The target was an acylphosphatase, or possibly one domain of it, from Niastella yeongjuensis. The site we followed spanned a helix, nearby strands and loops, and the start of the chain.

Target sequence: MEQTISITVIGLVQGVYYRQSTKEKALELGISGIVKNLPNGNVHILATGTAHQLDELVHWCKQGPPHAKVNSVNVEPMEKQVFMSFVIQRS

Starting nanobody: DVQLVESGGGLVQPGGSLRLSCAASESIGNFYFMAWYRQGPGEQRELVAVIYYSGRTEYADSVKGRFTISRDNAKNMVYLLMSNLRPEDTAVYYCNRNGRGPWGQGTQVTVSS

The predicted pose of the binder on its target:
Amino acid sequence: MEQTISITVIGLVQGVYYRQSTKEKALELGISGIVKNLPNGNVHILATGTAHQLDELVHWCKQGPPHAKVNSVNVEPMEKQVFMSFVIQRS
Amino acid sequence: DVQLVESGGGLVQPGGSLRLSCAASESIGNFYFMAWYRQGPGEQRELVAVIYYSGRTEYADSVKGRFTISRDNAKNMVYLLMSNLRPEDTAVYYCNRNGRGPWGQGTQVTVSS
């Protein structure tokens, strides 16, 4: 049973391979969605998966890749969305 | 698909309390979040309360301090305890897990002065 959540990652999280590392982790977990940089310096993720998959992704987001400094991770419920894969969104 | 059945609504005076229940056809431990929504007459459906897999809860500003969402995984139940009810809380209440249809029939709460 899959659901969609919005994840906002706050901290020193751009320019540290956060988006690429998120894609790699999401694909490992079997999660679909998107990740993008926001103009305010945060990273935003839309993720669709099972409860266990999403819990593991959110846990990972609190650490991120080695050079990230994550201050907080905010999760919000979303209307279910279907994605074909997990991709980095440039626009 | 998961079936969700709402109950516990009724007519209550301002300041009163009600407990709404949401019975799920599957283990609610399989959901990352469960939520209560409400729709008043002529209104759009709005999110009222959320409970996450971790147990964390969130509330709409209009109900903070008055409503409590909770769950019982063993009984496959999600609850909404509503206290200090106001006429503005009059609505059909729905539980849902994805914010979109299909919706159940809901349970009517009417707060009448």

Residues are numbered sequentially along each chain, not by an antibody scheme. Nothing was measured in a lab: every structure and outcome was computed.

At the outset, the binder's CDR1 lay against target Met1, Gln3 and Ile5 and reached the helix around Ala51. CDR2 met that helix and the strand carrying target Val75 and Pro77, while CDR3 stretched from target Met1 to Glu79 and Lys80. Each candidate was built on the running best and compared with it.

## Candidate 1: Asn30Ile

Asn30Ile, in CDR1, ranked far lower than the starting design. The asparagine had only grazed target Met1 and Ala51, yet the variant could not be placed reliably. Such light contacts did not explain the loss; perhaps asparagine supported the loop's shape.

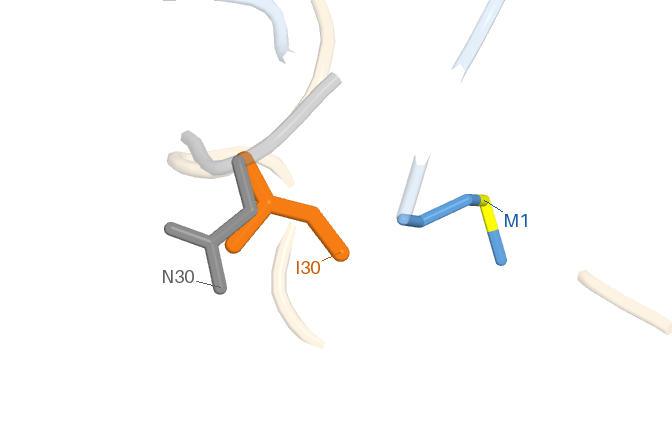
Asn30Ile near target Met1, with the old side chain gray, the new one orange and the target blue. Here and below, any dashes link polar atoms that lie close in one sampled model; the text counts only contacts that most of the models share.

## Candidate 2: Tyr32Lys

With Tyr32Lys, also in CDR1, the nanobody was predicted to bind much more weakly. The tyrosine had rested against target Ile5, Ala51, Leu54 and Asp55, its backbone hydrogen-bonded to Gln3. Lysine gave no dependable pose, probably because a flexible, charged chain was a poor replacement for a ring on this largely nonpolar patch.

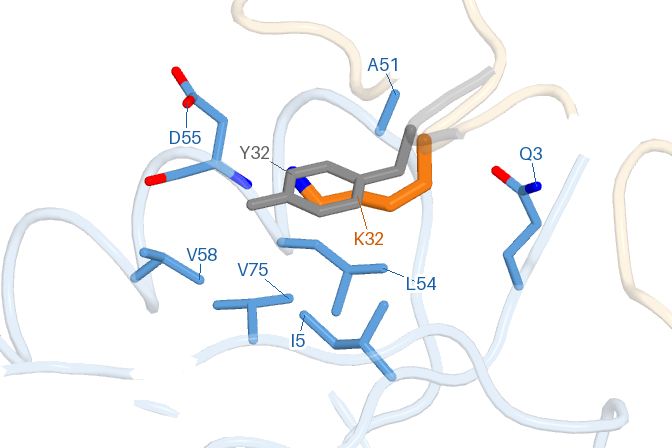
Tyr32Lys laid onto the earlier pose, among target residues including Ile5, Ala51, Leu54 and Asp55.

## Candidate 3: Glu58Tyr

Glu58Tyr, in CDR2, scored far below the running best. The glutamate had sat at the rim, just brushing target Val75 and Pro77. The variant's placement was uncertain, and the contacts offered no clear reason.

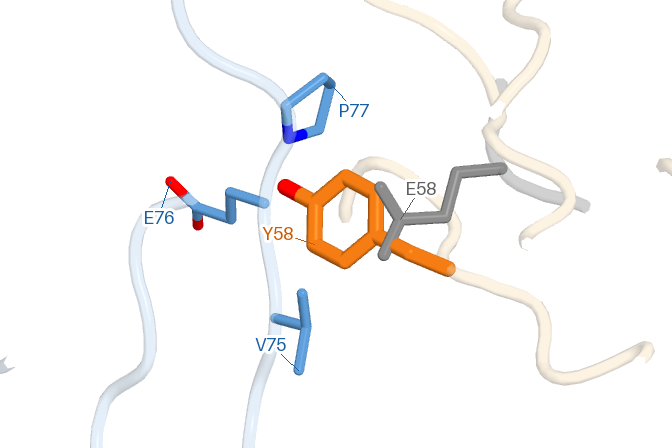
Glu58Tyr beside target Val75, Glu76 and Pro77.

## Candidate 4: Phe33Asp

Back in CDR1, Phe33Asp ranked much lower. The phenylalanine had bridged target Gln3, Ile5 and Pro77, with a backbone hydrogen bond to Gln3. No convincing complex emerged with aspartate, which presumably removed that nonpolar cover and brought a charge that was costly to bury.

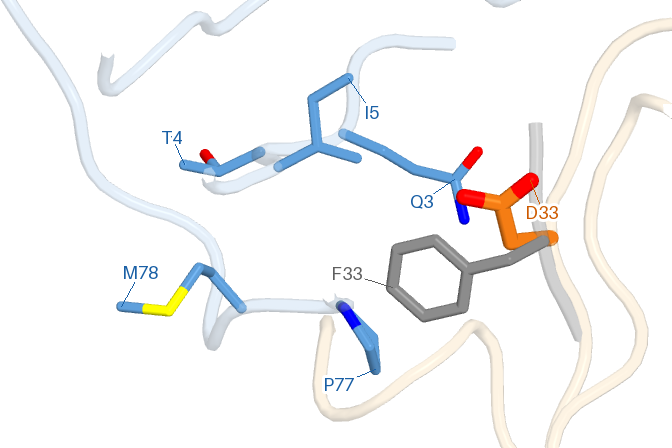
Phe33Asp laid onto the earlier pose, near target Gln3, Ile5 and Pro77.

## Candidate 5: Tyr32Arg

Tyr32Arg was predicted to bind far more weakly. Like lysine, arginine yielded no trustworthy pose to replace the tyrosine's fit between target Ile5 and the helix. Together, they suggested that this patch preferred a ring to a long, positive side chain.

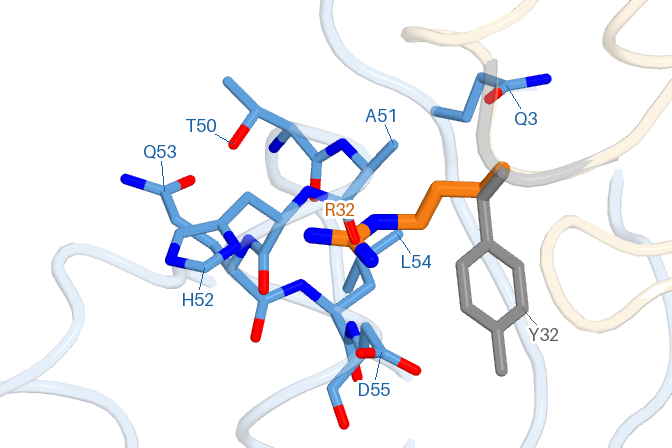
Tyr32Arg laid onto the earlier pose, with target Gln3 and Thr50 through Asp55.

## Candidate 6: Phe33Met

Phe33Met scored below the running best. Its pose was doubtful, though the drop was milder than with aspartate. Nonpolar character therefore seemed to help over target Ile5 and Pro77, while the flat ring apparently added something more.

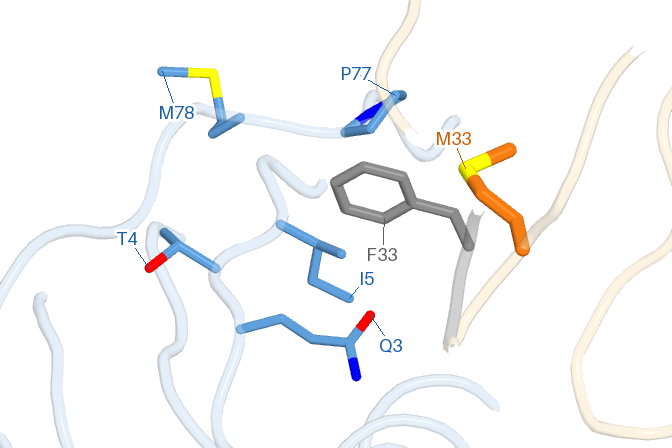
Phe33Met with target Gln3, Thr4, Ile5, Pro77 and Met78.

## Candidate 7: Glu58Val

Glu58Val ranked lower, leaving the starting design as the running best. Valine, like tyrosine, gave no reliable pose. The glutamate's faint touch on target Val75 and Pro77 explained neither result, so its charge or a role within the nanobody may have mattered.

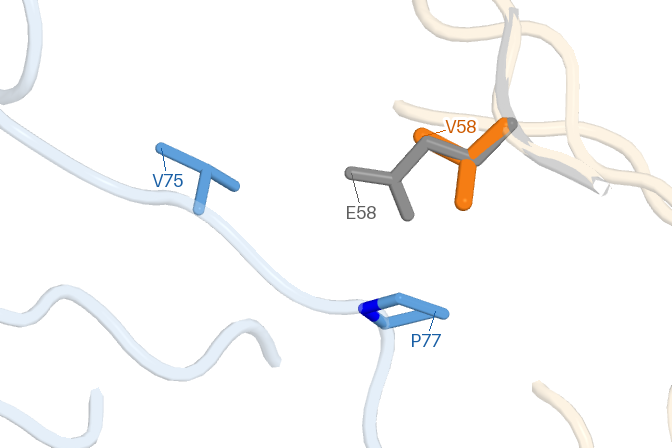
Glu58Val laid onto the earlier pose, beside target Val75 and Pro77.

## Candidate 8: Arg97Glu

Arg97Glu, in CDR3, was predicted to bind more tightly and became the running best. Glutamate kept the backbone hydrogen bond to target Gln3 but gave up arginine's packing against Met1. No new contact accounted for the gain; arginine's bulk or positive charge may have been unwelcome here.

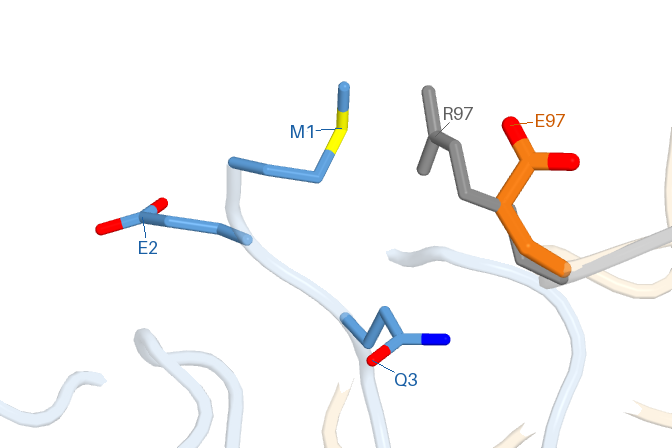
Arg97Glu with target Met1, Glu2 and Gln3.

## Candidate 9: Asn30Ile

Asn30Ile, now added to Arg97Glu, scored far below the running best. Again, replacing a residue that scarcely met target Met1 and Ala51 left the pose unresolved, consistent with an indirect role for the asparagine.

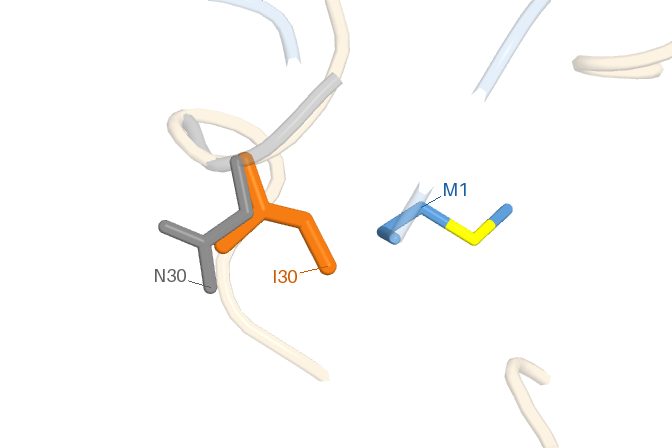
Asn30Ile beside target Met1.

## Candidate 10: Tyr52Phe

Tyr52Phe, in CDR2, ranked higher and was carried forward. Removing the hydroxyl cost a hydrogen bond to the backbone of target Val75, but the ring now lay against Glu76 and Pro77 as well as Val75. Binder Arg56 picked up a hydrogen bond to the Val75 backbone, and binder Arg100 settled against target Lys80. Broader packing plausibly made the trade worthwhile.

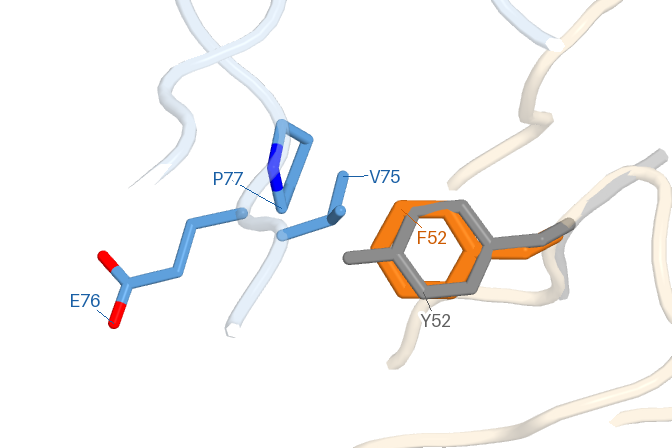
Tyr52Phe against target Val75, Glu76 and Pro77.

## Candidate 11: Gly99Thr

Gly99Thr, in CDR3, scored above the running best and was kept. Glycine had hardly reached target Glu79; threonine hydrogen-bonded to that residue's backbone and nestled against Pro77 and Met78, apparently filling unused space.

Elsewhere, binder Val2 gained contact with target Met1, and binder Asn98 now bonded to the backbone of target Lys80 through its side chain instead of its backbone. Binder Arg56 and Arg100 lost their hydrogen bonds to the target's backbone.

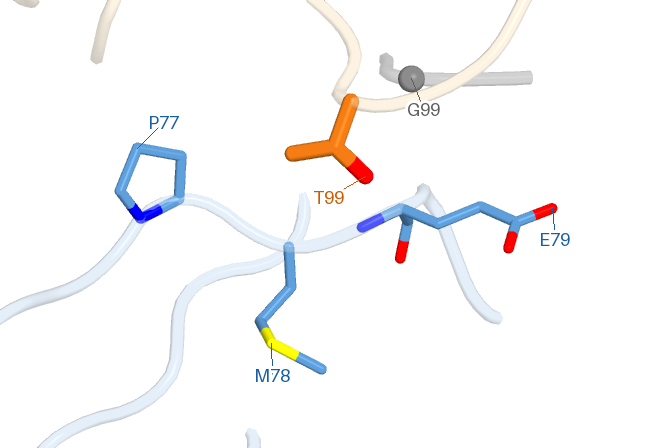
Gly99Thr with target Pro77, Met78 and Glu79.

## Candidate 12: Thr99Ser

Thr99Ser was predicted to bind more weakly, so threonine stayed. Serine only skimmed target Met78 and Glu79, and binder Asn98 returned to its backbone-to-backbone bond with target Lys80. Since both residues carry a hydroxyl, threonine's methyl group probably supplied the packing and helped orient that hydroxyl.

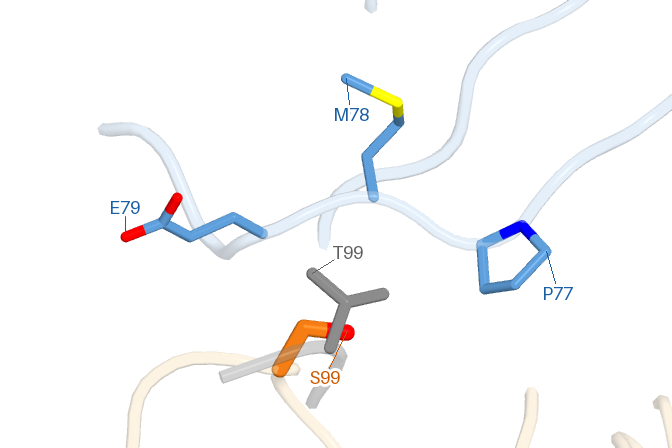
Thr99Ser with target Pro77, Met78 and Glu79.

## Candidate 13: Arg56His and Glu97Ile

Arg56His in CDR2 and Glu97Ile in CDR3 together ranked higher, and both entered the running best. Position 56 made no lasting target contact before or after. Ile97 retained the backbone hydrogen bond to target Gln3 and added packing against Met1, a natural nonpolar partner. Binder Val2 left Met1, while binder Asn98 gained contact with target Glu79. Neither substitution was tested alone, so we could not divide the credit.

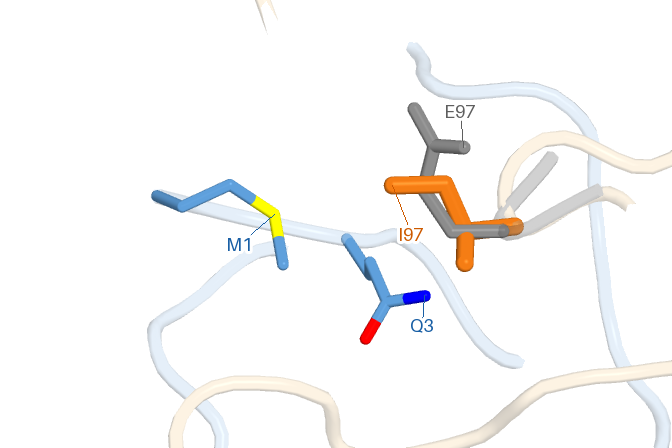
Glu97Ile beside target Met1 and Gln3.

## Candidate 14: Tyr53His

Tyr53His, in CDR2, scored below the running best. Histidine preserved the contacts with target Ala51 and Asp55 and even added a hydrogen bond to Asp55. The larger tyrosine ring may have covered the helix better, and a new hydrogen bond can gain little when it replaces bonds to water.

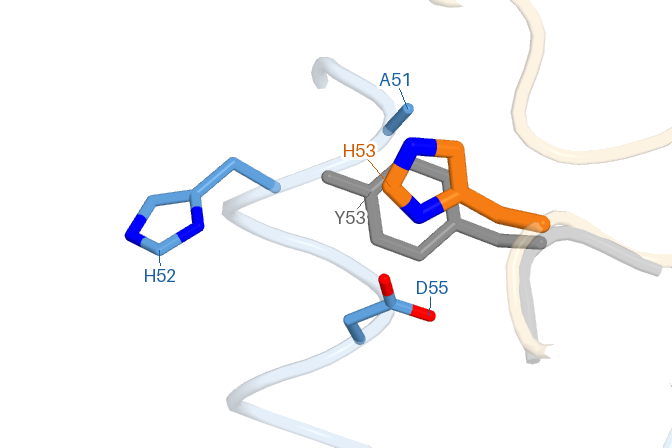
Tyr53His with target Ala51, His52 and Asp55.

## Candidate 15: Phe52Tyr and Tyr53Lys

The CDR2 pair Phe52Tyr and Tyr53Lys ranked lower and was dropped. Binder Tyr52 regained its hydrogen bond to the backbone of target Val75 but lost Pro77. Binder Lys53 still touched target Ala51 and Asp55, without forming a salt bridge. The result fitted the earlier preference for phenylalanine at 52, though either substitution could have contributed.

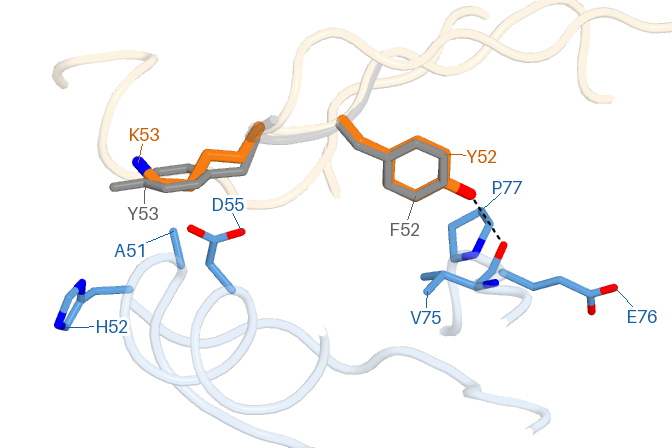
Phe52Tyr and Tyr53Lys with target Ala51, His52, Asp55 and Val75 through Pro77.

## Candidate 16: Thr99Ser

On the updated running best, Thr99Ser was again predicted to bind more weakly. Serine held on to target Met78 but lost Pro77 and the hydrogen bond to Glu79's backbone. Binder Asn98 also let go of target Glu79 and Lys80, suggesting that threonine helped position its neighbor.

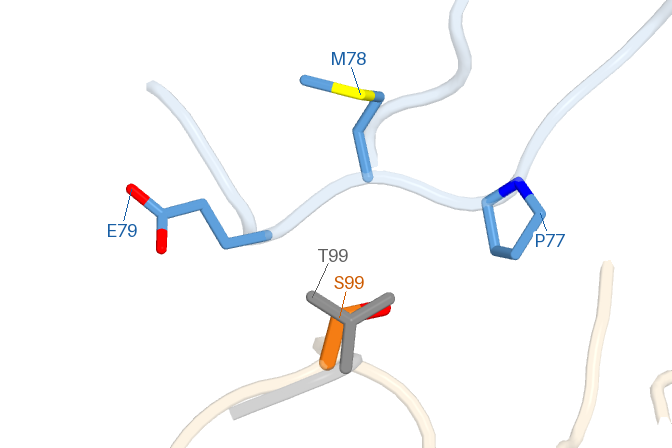
Thr99Ser beside target Pro77, Met78 and Glu79.

## The overall best design

Candidate 13 was the overall best, carrying Tyr52Phe, Arg56His, Arg97Ile and Gly99Thr relative to the start. It ranked far higher than the starting design, and its interface was predicted with confidence.

Final sequence: DVQLVESGGGLVQPGGSLRLSCAASESIGNFYFMAWYRQGPGEQRELVAVIFYSGHTEYADSVKGRFTISRDNAKNMVYLLMSNLRPEDTAVYYCNINTRGPWGQGTQVTVSS

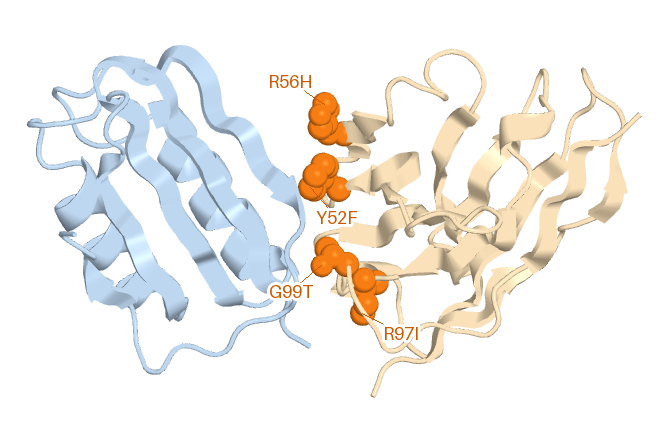
The final complex, with the target pale blue, the binder pale orange and the changed side chains as orange spheres.

So what did this target want from a binder? The predictions favored an aromatic center: binder Tyr32 between target Ile5 and the helix, Phe33 across Gln3, Ile5 and Pro77, Phe52 on Val75 and Pro77, and Tyr53 on Ala51 and Asp55. The backbones of binder residues 32, 33 and 97 were hydrogen-bonded to target Gln3.

In CDR3, they favored threonine at 99 against target Pro77 and Met78, flanked by binder Asn98 bonding to target Lys80 and binder Arg100 forming a salt bridge with target Glu79. Isoleucine at 97 lay against target Met1, though it was tested only alongside His56.

The predictions argued against lysine or arginine at binder position 32, losing the ring at 33, histidine at 53, arginine at 97, and glycine or serine at 99. They also favored leaving Asn30 and Glu58 alone despite their sparse contacts, and keeping good packing rather than trading it for an extra hydrogen bond.